# Substitutions in a minibinder against bacterial HU

The target is the bacterial DNA-binding protein HU.

Target sequence: MTRADLVTSMAAASGWSKAATDRALRALLASIRTSLKRGQPVTLVGFGTFSVSRRKPRKGKNPRTGQPMNVVGGRTPRFKPSKELKRAVR

Starting binder: MTESERIRRRMRRLFRRARAVERALRELPPGETVRRAQLQAELGYLLLRYAVSSTELRVVEAEEAAAAQ

Structure prediction before any mutation:
């Protein structure tokens, strides 16, 4: 399913024009991207939740030398699918 | 109130909110780029919620029809 197919489906469900739906969808996707850059989760009812997880720095070993080293923490995007989406892909 | 009636009420509320947002977009002065983007994103979310509710309604109505037999 492409973005165009999604726009068609959403417009058909509501009776909104495809052009208005496409503009609104583009703005929603941009907002999700911006929210995730700020570390703010986004929940889409019936689809899932986008979020960013943080991993703490930890101690580990250099795999090349075996010497102790600090393992840098980081941020990683996460997606938690809703129950409806999980069932749809089985 | 049945689950299908609850979903239909939610869909009507979502539709009314979407119309209000679309009106606000039409009335927004040129040059309000940040506000326009916010309203467009809100409209996108409302329309997505409406579409998901429409699919949910079909499933629930089928379940209710089967239970009534």
């Amino acid at each position: 399913m492409t973005r165009a197919d999604l726009v068609t489906s959403m417009a058909a469900a509501s009776g909104w024009s495809k052009a208005a739906t496409d503009r609104a969808l583009r703005a929603l996707l941009a907002s999700i991207r911006t929210s995730l850059k700020r570390g703010q989760p986004v929940t889409l009812v019936g689809f899932g939740t986008f979020s960013v997880s943080r991993r703490k720095p930890r101690k580990g070993k250099n795999p090349r030398t075996g010497q102790p080293m600090n393992v840098v923490g980081g941020r990683t995007p996460r997606f938690k699918p809703s129950k409806e989406l999980k069932r749809a892909v089985r | 109130m049945t689950e299908s009636e609850r979903i239909r009420r939610r869909m009507r509320r979502l539709f009314r909110r979407a119309r209000a947002v679309e009106r606000a977009l039409r009335e927004l002065p040129p040059g309000e780029t940040v506000r326009r983007a916010q309203l467009q994103a809100e409209l996108g979310y409302l329309l997505l919620r409406y579409a998901v509710s429409s699919t949910e309604l079909r499933v629930v109505e089928a379940e209710e029809a089967a239970a009534a037999q």

Every structure and binding outcome here is a computed prediction, and none has been measured in the lab.

## Round 1: Gly44→Asn

If the binder takes on Gly44→Asn, its engagement with HU will likely be severely impaired. Gly44, on the binder's second helix, just grazes the target's Met10, Ala24, Leu25 and Leu28. With asparagine there, no reliable complex is predicted. A polar side chain probably finds neither room nor partners against this hydrophobic patch. The starting design remains the template, the best design so far, on which each round builds.

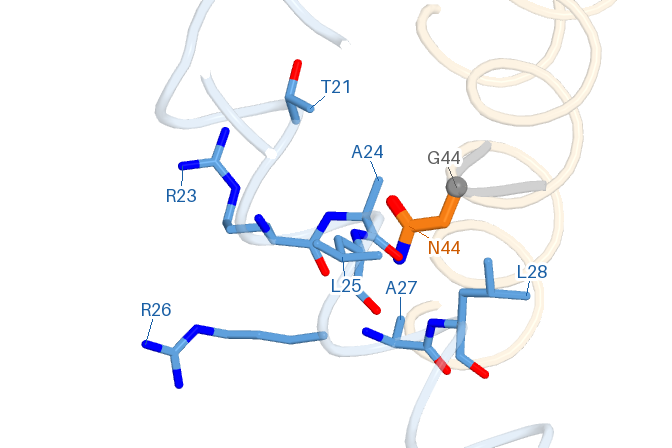
Gly44→Asn laid onto the template's pose, with the old residue gray, the new one orange and target residues, including Ala24, Leu25 and Leu28, blue. Each close-up shows one of several predicted models, with close polar atoms joined by dashes; the discussion ignores those that don't recur across predictions.

## Round 2: Ala18→Ile, Arg35→Lys, Gln40→Glu, Tyr45→Leu

Where these four substitutions are made, predicted affinity drops steeply. In the template, Ala18 rests against HU's Trp16 and Tyr45 against its Leu44, while Gln40 only brushes the target and Arg35 makes no consistent contact. The variant cannot be placed with confidence, so the culprit is unclear, though isoleucine might crowd the tryptophan. The template stays.

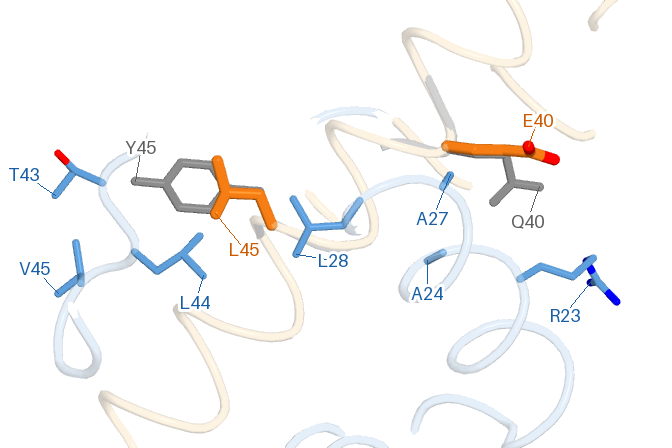
Tyr45→Leu and Gln40→Glu laid onto the template's pose, near target Arg23, Ala27, Leu28 and Leu44.

## Round 3: Phe15→His

Phe15→His strengthens predicted binding to the target. Phe15, on the binder's first helix, lies against HU's Trp16. Histidine keeps that contact and adds a hydrogen bond to the backbone of HU's Ser14. The likely advantage is a flat ring that can both cover the tryptophan and satisfy a nearby polar group. This variant becomes the template.

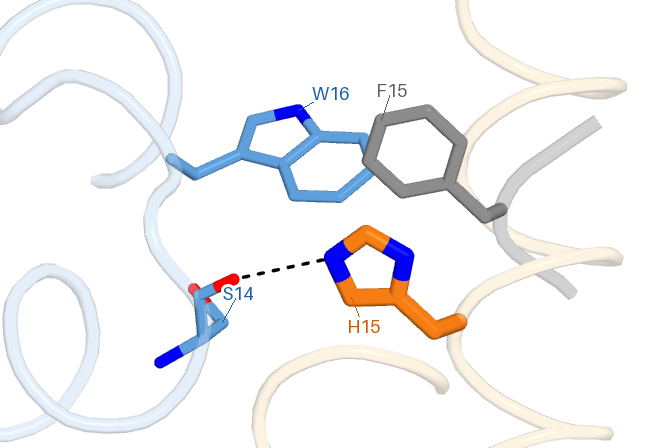
Phe15→His beside target Ser14 and Trp16.

## Round 4: Ala18→Ile, Glu22→Trp, Glu56→Tyr, Val59→Asp

For binding to HU, this set is predicted to be highly detrimental. In the template, Ala18 and Glu22 both touch target Trp16, and Glu22 also hydrogen-bonds to it. On the second helix, Glu56 forms a salt bridge with target Arg87, and Val59 meets target Ala88. No dependable pose emerges for the variant, which is discarded. Extra bulk around the tryptophan or the removal of either glutamate's polar interaction could contribute.

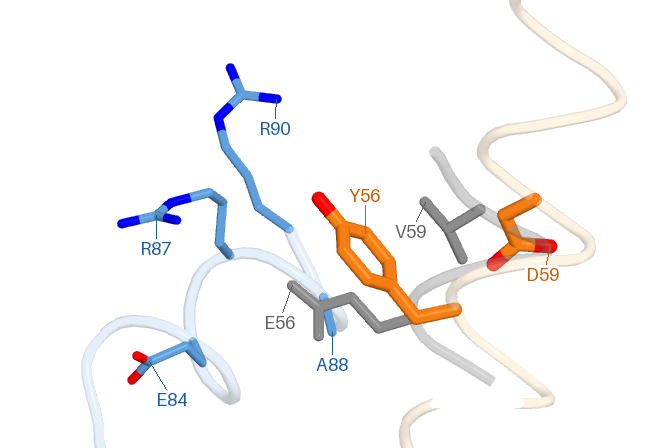
Glu56→Tyr and Val59→Asp with target Glu84, Arg87, Ala88 and Arg90.

## Round 5: Gln40→Glu

Compared with the template, the binder carrying Gln40→Glu shows essentially no change in predicted affinity. Gln40 skims HU's Arg23, Ala24 and Ala27, and glutamate makes a salt bridge with that arginine. Meanwhile, binder Ala51 loses contact with target Met10. The two effects may cancel, or the bridge may be worth little in competition with water. The template keeps glutamine.

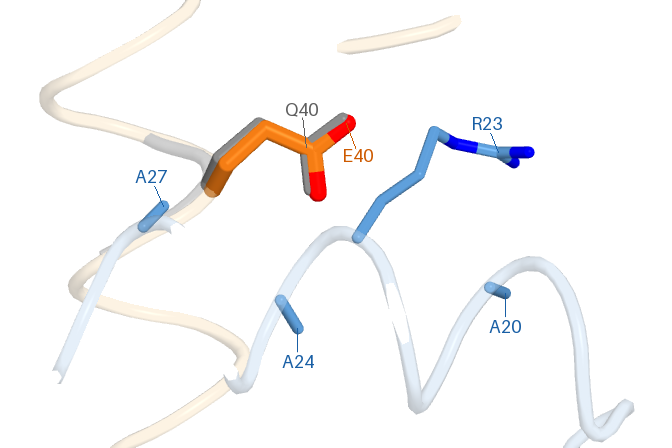
Gln40→Glu with target Ala20, Arg23, Ala24 and Ala27.

## Round 6: Ala18→Asp, Ala41→Val, Tyr45→Phe, Val59→Gly

If the binder takes on these four, its engagement will likely be much weaker. In the template, Ala18, Ala41 and Val59 sit against HU's Trp16, Ala27 and Ala88 respectively. Tyr45 touches target Leu44 and Val45 and hydrogen-bonds to the latter's backbone. The set puts a charge beside the tryptophan, enlarges a small contact residue, removes a hydroxyl and introduces helix-weakening glycine. Without a trustworthy pose, all remain suspects, and none is kept.

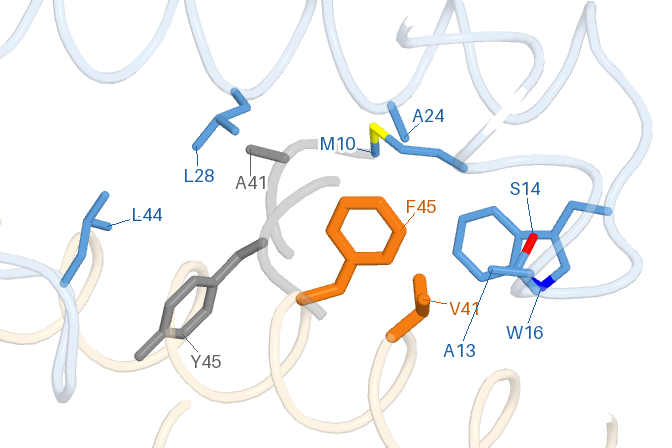
Tyr45→Phe and Ala41→Val with target residues including Ala24, Leu28 and Leu44.

## Round 7: Val52→Ile

Where Val52→Ile is made, computed affinity is about the same. Val52 contacts HU's Phe47 and Leu85, whereas isoleucine here holds only Phe47. The binder also loses the salt bridge from Glu3 to target Arg87, along with contacts from Thr55 to target Ala88 and Glu56 to target Glu84. That these losses cost so little suggests they are secondary interactions. The template is unchanged.

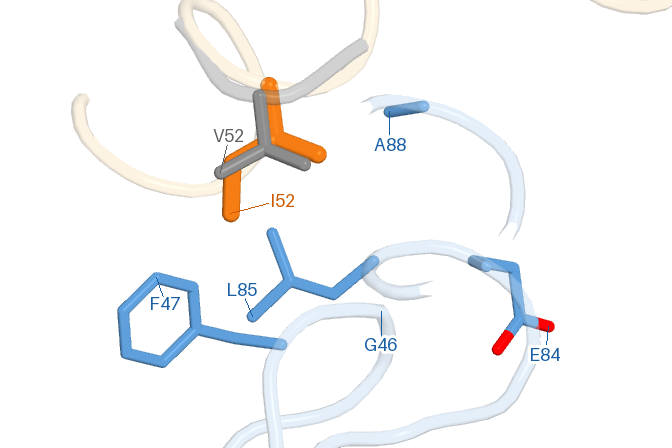
Val52→Ile among target Phe47, Glu84, Leu85 and Ala88.

## Round 8: Gly44→Phe

Gly44→Phe greatly weakens predicted binding and is dropped. Phenylalanine would seem a good chemical match for HU's Met10, Ala24, Leu25 and Leu28, which the glycine only lightly touches, yet it yields no credible complex. Since polar asparagine also fares badly, size is the likelier problem. Glycine probably lets the binder's helix approach HU closely.

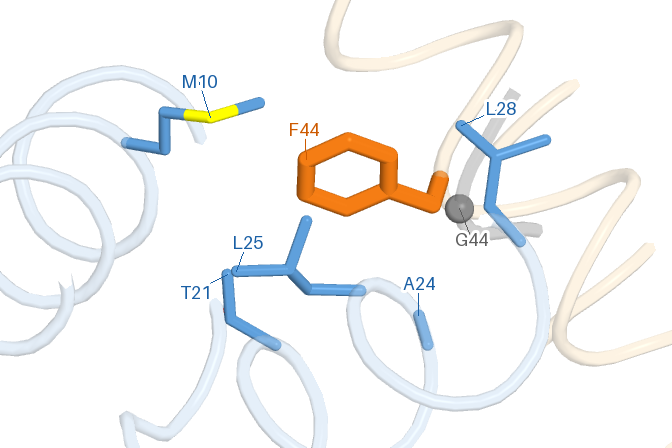
Gly44→Phe facing target Met10, Thr21, Ala24, Leu25 and Leu28.

## Round 9: Gln40→Glu, Leu43→Phe, Val52→Ile, Ser54→Ala

For modelled binding, this combination is detrimental, so the template stands. Glu40 again pairs with target Arg23, and Ile52 again lacks the contact with target Leu85. Phe43 meets HU's Trp16 and Ala24 as leucine does, and position 54 still only grazes its Ala13.

Elsewhere, binder Leu48 shifts from target Phe47 to Leu28, binder Glu63 gains a salt bridge with target Arg87, and the binder's Thr55 and Glu56 lose the same contacts as in round 7. Glu40 and Ile52 are each neutral alone, which casts suspicion on the bulkier Phe43, but nothing isolates it.

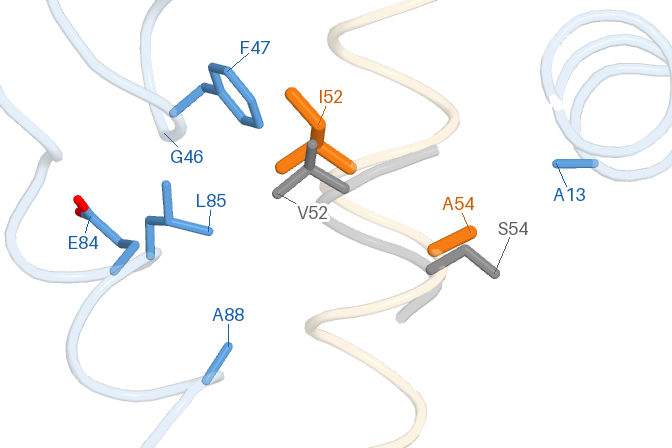
Val52→Ile and Ser54→Ala with target residues including Ala13, Phe47 and Leu85.

## Round 10: Arg49→Gln

Against the template, the binder carrying Arg49→Gln shows a loss of predicted affinity. Both residues lie against HU's Val45 and hydrogen-bond to its backbone, so the contacts do not explain the difference. Arginine's charge or reach may matter, and the template retains it.

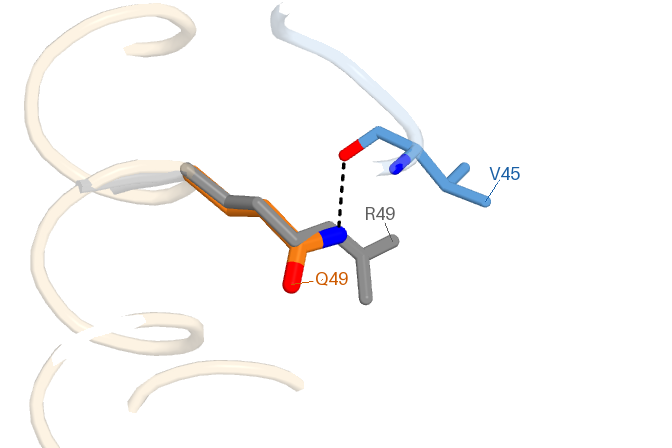
Arg49→Gln next to target Val45.

## Round 11: His15→Glu, Glu22→Gln, Tyr45→Phe, Val52→Leu

If the binder adopts this set, its engagement is expected to suffer badly. It alters three of the template's hydrogen-bonding residues: His15, Glu22 and Tyr45, which bond to HU's Ser14, Trp16 and Val45 respectively. It also reshapes the side chain facing target Phe47 and Leu85. The variant's placement is too uncertain to show which contacts survive, and it is set aside.

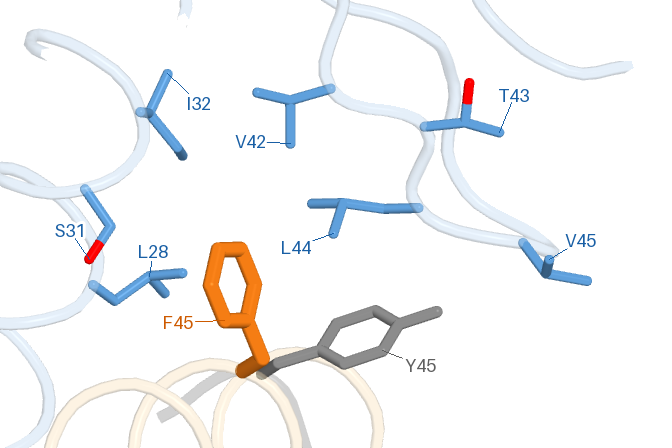
Tyr45→Phe with target residues including Leu28, Leu44 and Val45.

## Round 12: Tyr45→Leu, Val52→Ile, Ser54→Ala, Val59→Arg

Where these four substitutions are made, predicted affinity climbs sharply. Leu45 gives up tyrosine's interactions with target Val45, but keeps target Leu44 and reaches Leu28, a plausible fit for a branched aliphatic side chain. Ile52 now touches both Phe47 and Leu85 of HU, and Ala54 remains marginal beside its Ala13. Arg59 trades contact with target Ala88 for a hydrogen bond to the backbone of target Arg87.

Other binder residues adjust. Arg10 gains a salt bridge with target Glu84 and Leu48 picks up target Met10, while Glu3, Thr55 and Glu56 lose the same interactions as in round 7.

No single substitution can take the credit: Ile52 is neutral alone, Leu45 and Ala54 also appear in losing sets, and Arg59 has no separate test. All four enter the new template.

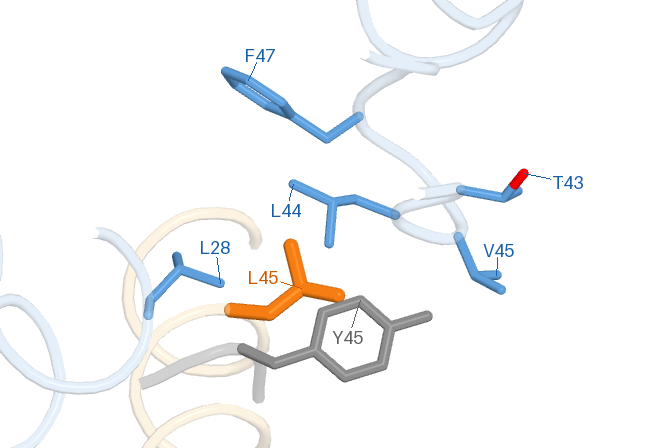
Tyr45→Leu among target Leu28, Thr43, Leu44, Val45 and Phe47.

## Round 13: Gly44→Phe

Gly44→Phe drastically weakens computed binding on the new template too. The glycine still lies close to HU's Met10, Ala24, Leu25 and Leu28, and the ring again leaves no convincing pose. The neighboring Leu45 apparently opens no room for it, so glycine stays.

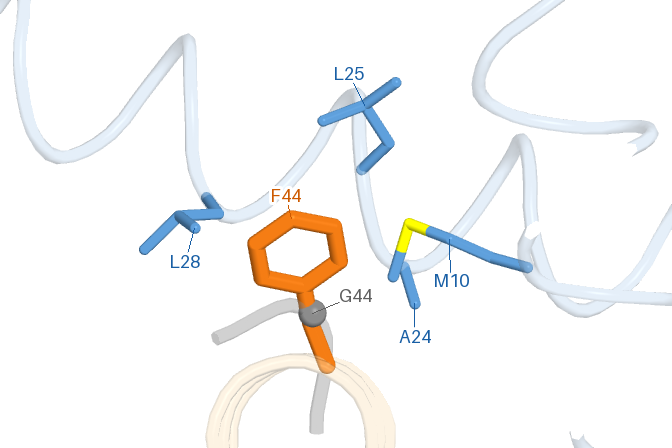
Gly44→Phe with target Met10, Ala24, Leu25 and Leu28.

## Round 14: Glu3→Tyr, Ala41→Phe, Leu47→Trp, Ala51→Met

For predicted binding, these substitutions are strongly detrimental. Glu3 hardly reaches HU's Arg87, but Ala41 already meets its Ala27, Leu47 its Trp16 and Thr21, and Ala51 its Met10. Every replacement is larger, and the variant has no well-defined binding mode. Overfilling an already close interface is a reasonable guess. The template stays.

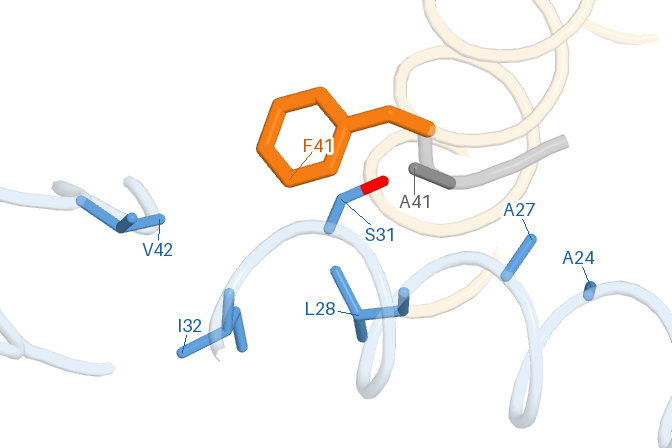
Ala41→Phe near target Ala24, Ala27, Leu28 and Ser31.

## Round 15: Arg10→Met, His15→Arg, Gly44→Glu, Tyr50→Phe

Relative to the template, this variant shows a large loss of predicted affinity and is not kept. It removes the charge that pairs with HU's Glu84, replaces the histidine bonded to its Ser14, and strips the hydroxyl from the ring lying on its Ala13 and Ser14. No reliable pose results. Given the other results at binder position 44, Glu44 might be enough to explain the loss, though it is not tested alone.

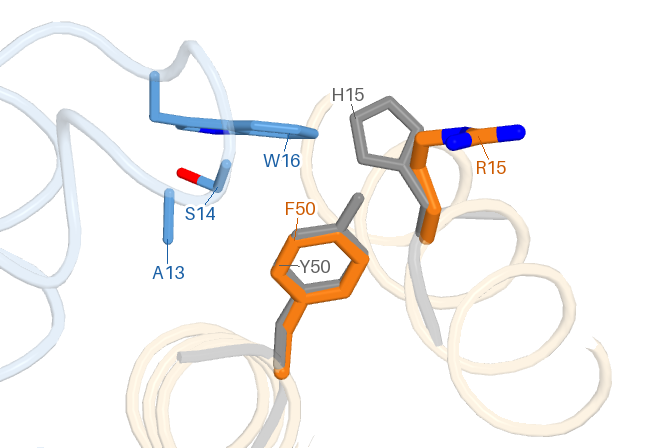
Tyr50→Phe and His15→Arg laid onto the template's pose, beside target Ala13, Ser14 and Trp16.

## Round 16: Glu56→Gln

If the binder takes on Glu56→Gln, its engagement will likely be preserved. In this template Glu56 rests against HU's Ala88, without its earlier salt bridge, and the similarly sized glutamine does the same. The charge seems dispensable here, but removing it brings no clear gain, so the template stands.

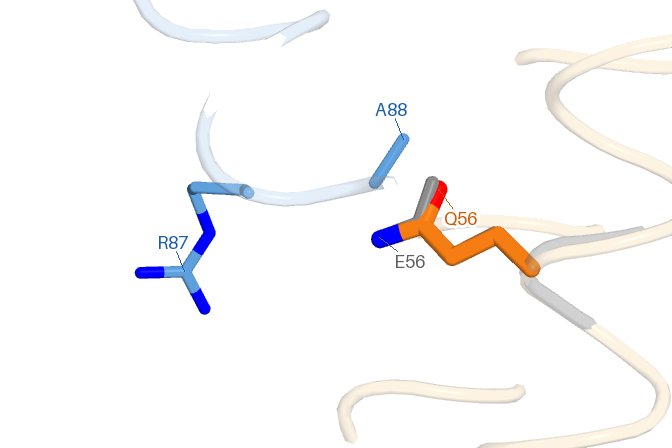
Glu56→Gln beside target Arg87 and Ala88.

## The best design and what HU wants from a binder

The best design comes from round 12. It carries Phe15→His, Tyr45→Leu, Val52→Ile, Ser54→Ala and Val59→Arg, has a confidently modelled interface, and is predicted to bind far better than the starting binder.

Its sequence: MTESERIRRRMRRLHRRARAVERALRELPPGETVRRAQLQAELGLLLLRYAISATELRRVEAEEAAAAQ

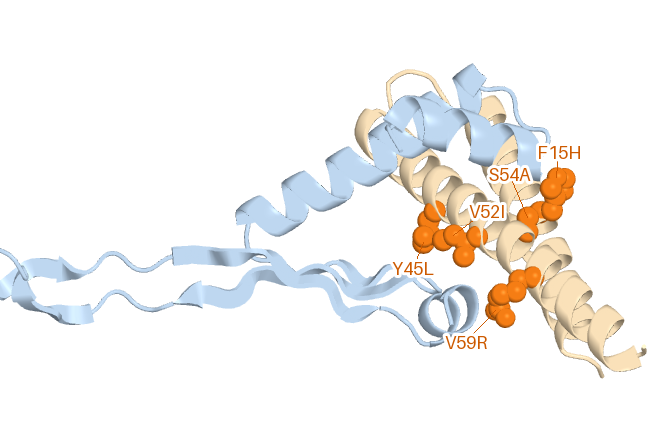
The whole complex, with HU pale blue, the binder pale orange and the side chains that differ from the start as orange spheres.

The predictions favor a binder that surrounds HU's Trp16, here with His15, Ala18, Arg19 and Glu22 from the first helix and Leu43 and Leu47 from the second. At position 15 they prefer a ring that can also hydrogen-bond, the only gain traced to a single substitution.

Along the second helix, they favor small residues where the chains come close: Gly44 above all, and probably Ala41 and Ala51. Medium aliphatic side chains at binder positions 45, 48 and 52 cover HU's Met10, Leu28, Leu44, Phe47 and Leu85, while the binder's Tyr50 covers target Ala13 and Ser14.

Binder arginines supply polar links. Arg10 and Arg49 pair with target Glu84, and Arg49 and Arg59 bond to the backbone of target Val45 and Arg87 respectively. Binder positions 40 and 56 accept either glutamine or glutamate, so an extra salt bridge is no guarantee of improvement.

The predictions argue most clearly against giving binder position 44 a sizeable side chain, and also against exchanging Arg49 for glutamine. With less certainty, since the evidence comes from combined substitutions, they discourage extra bulk at binder positions 18, 22, 41, 43, 47 and 51, and new charges beside HU's Trp16.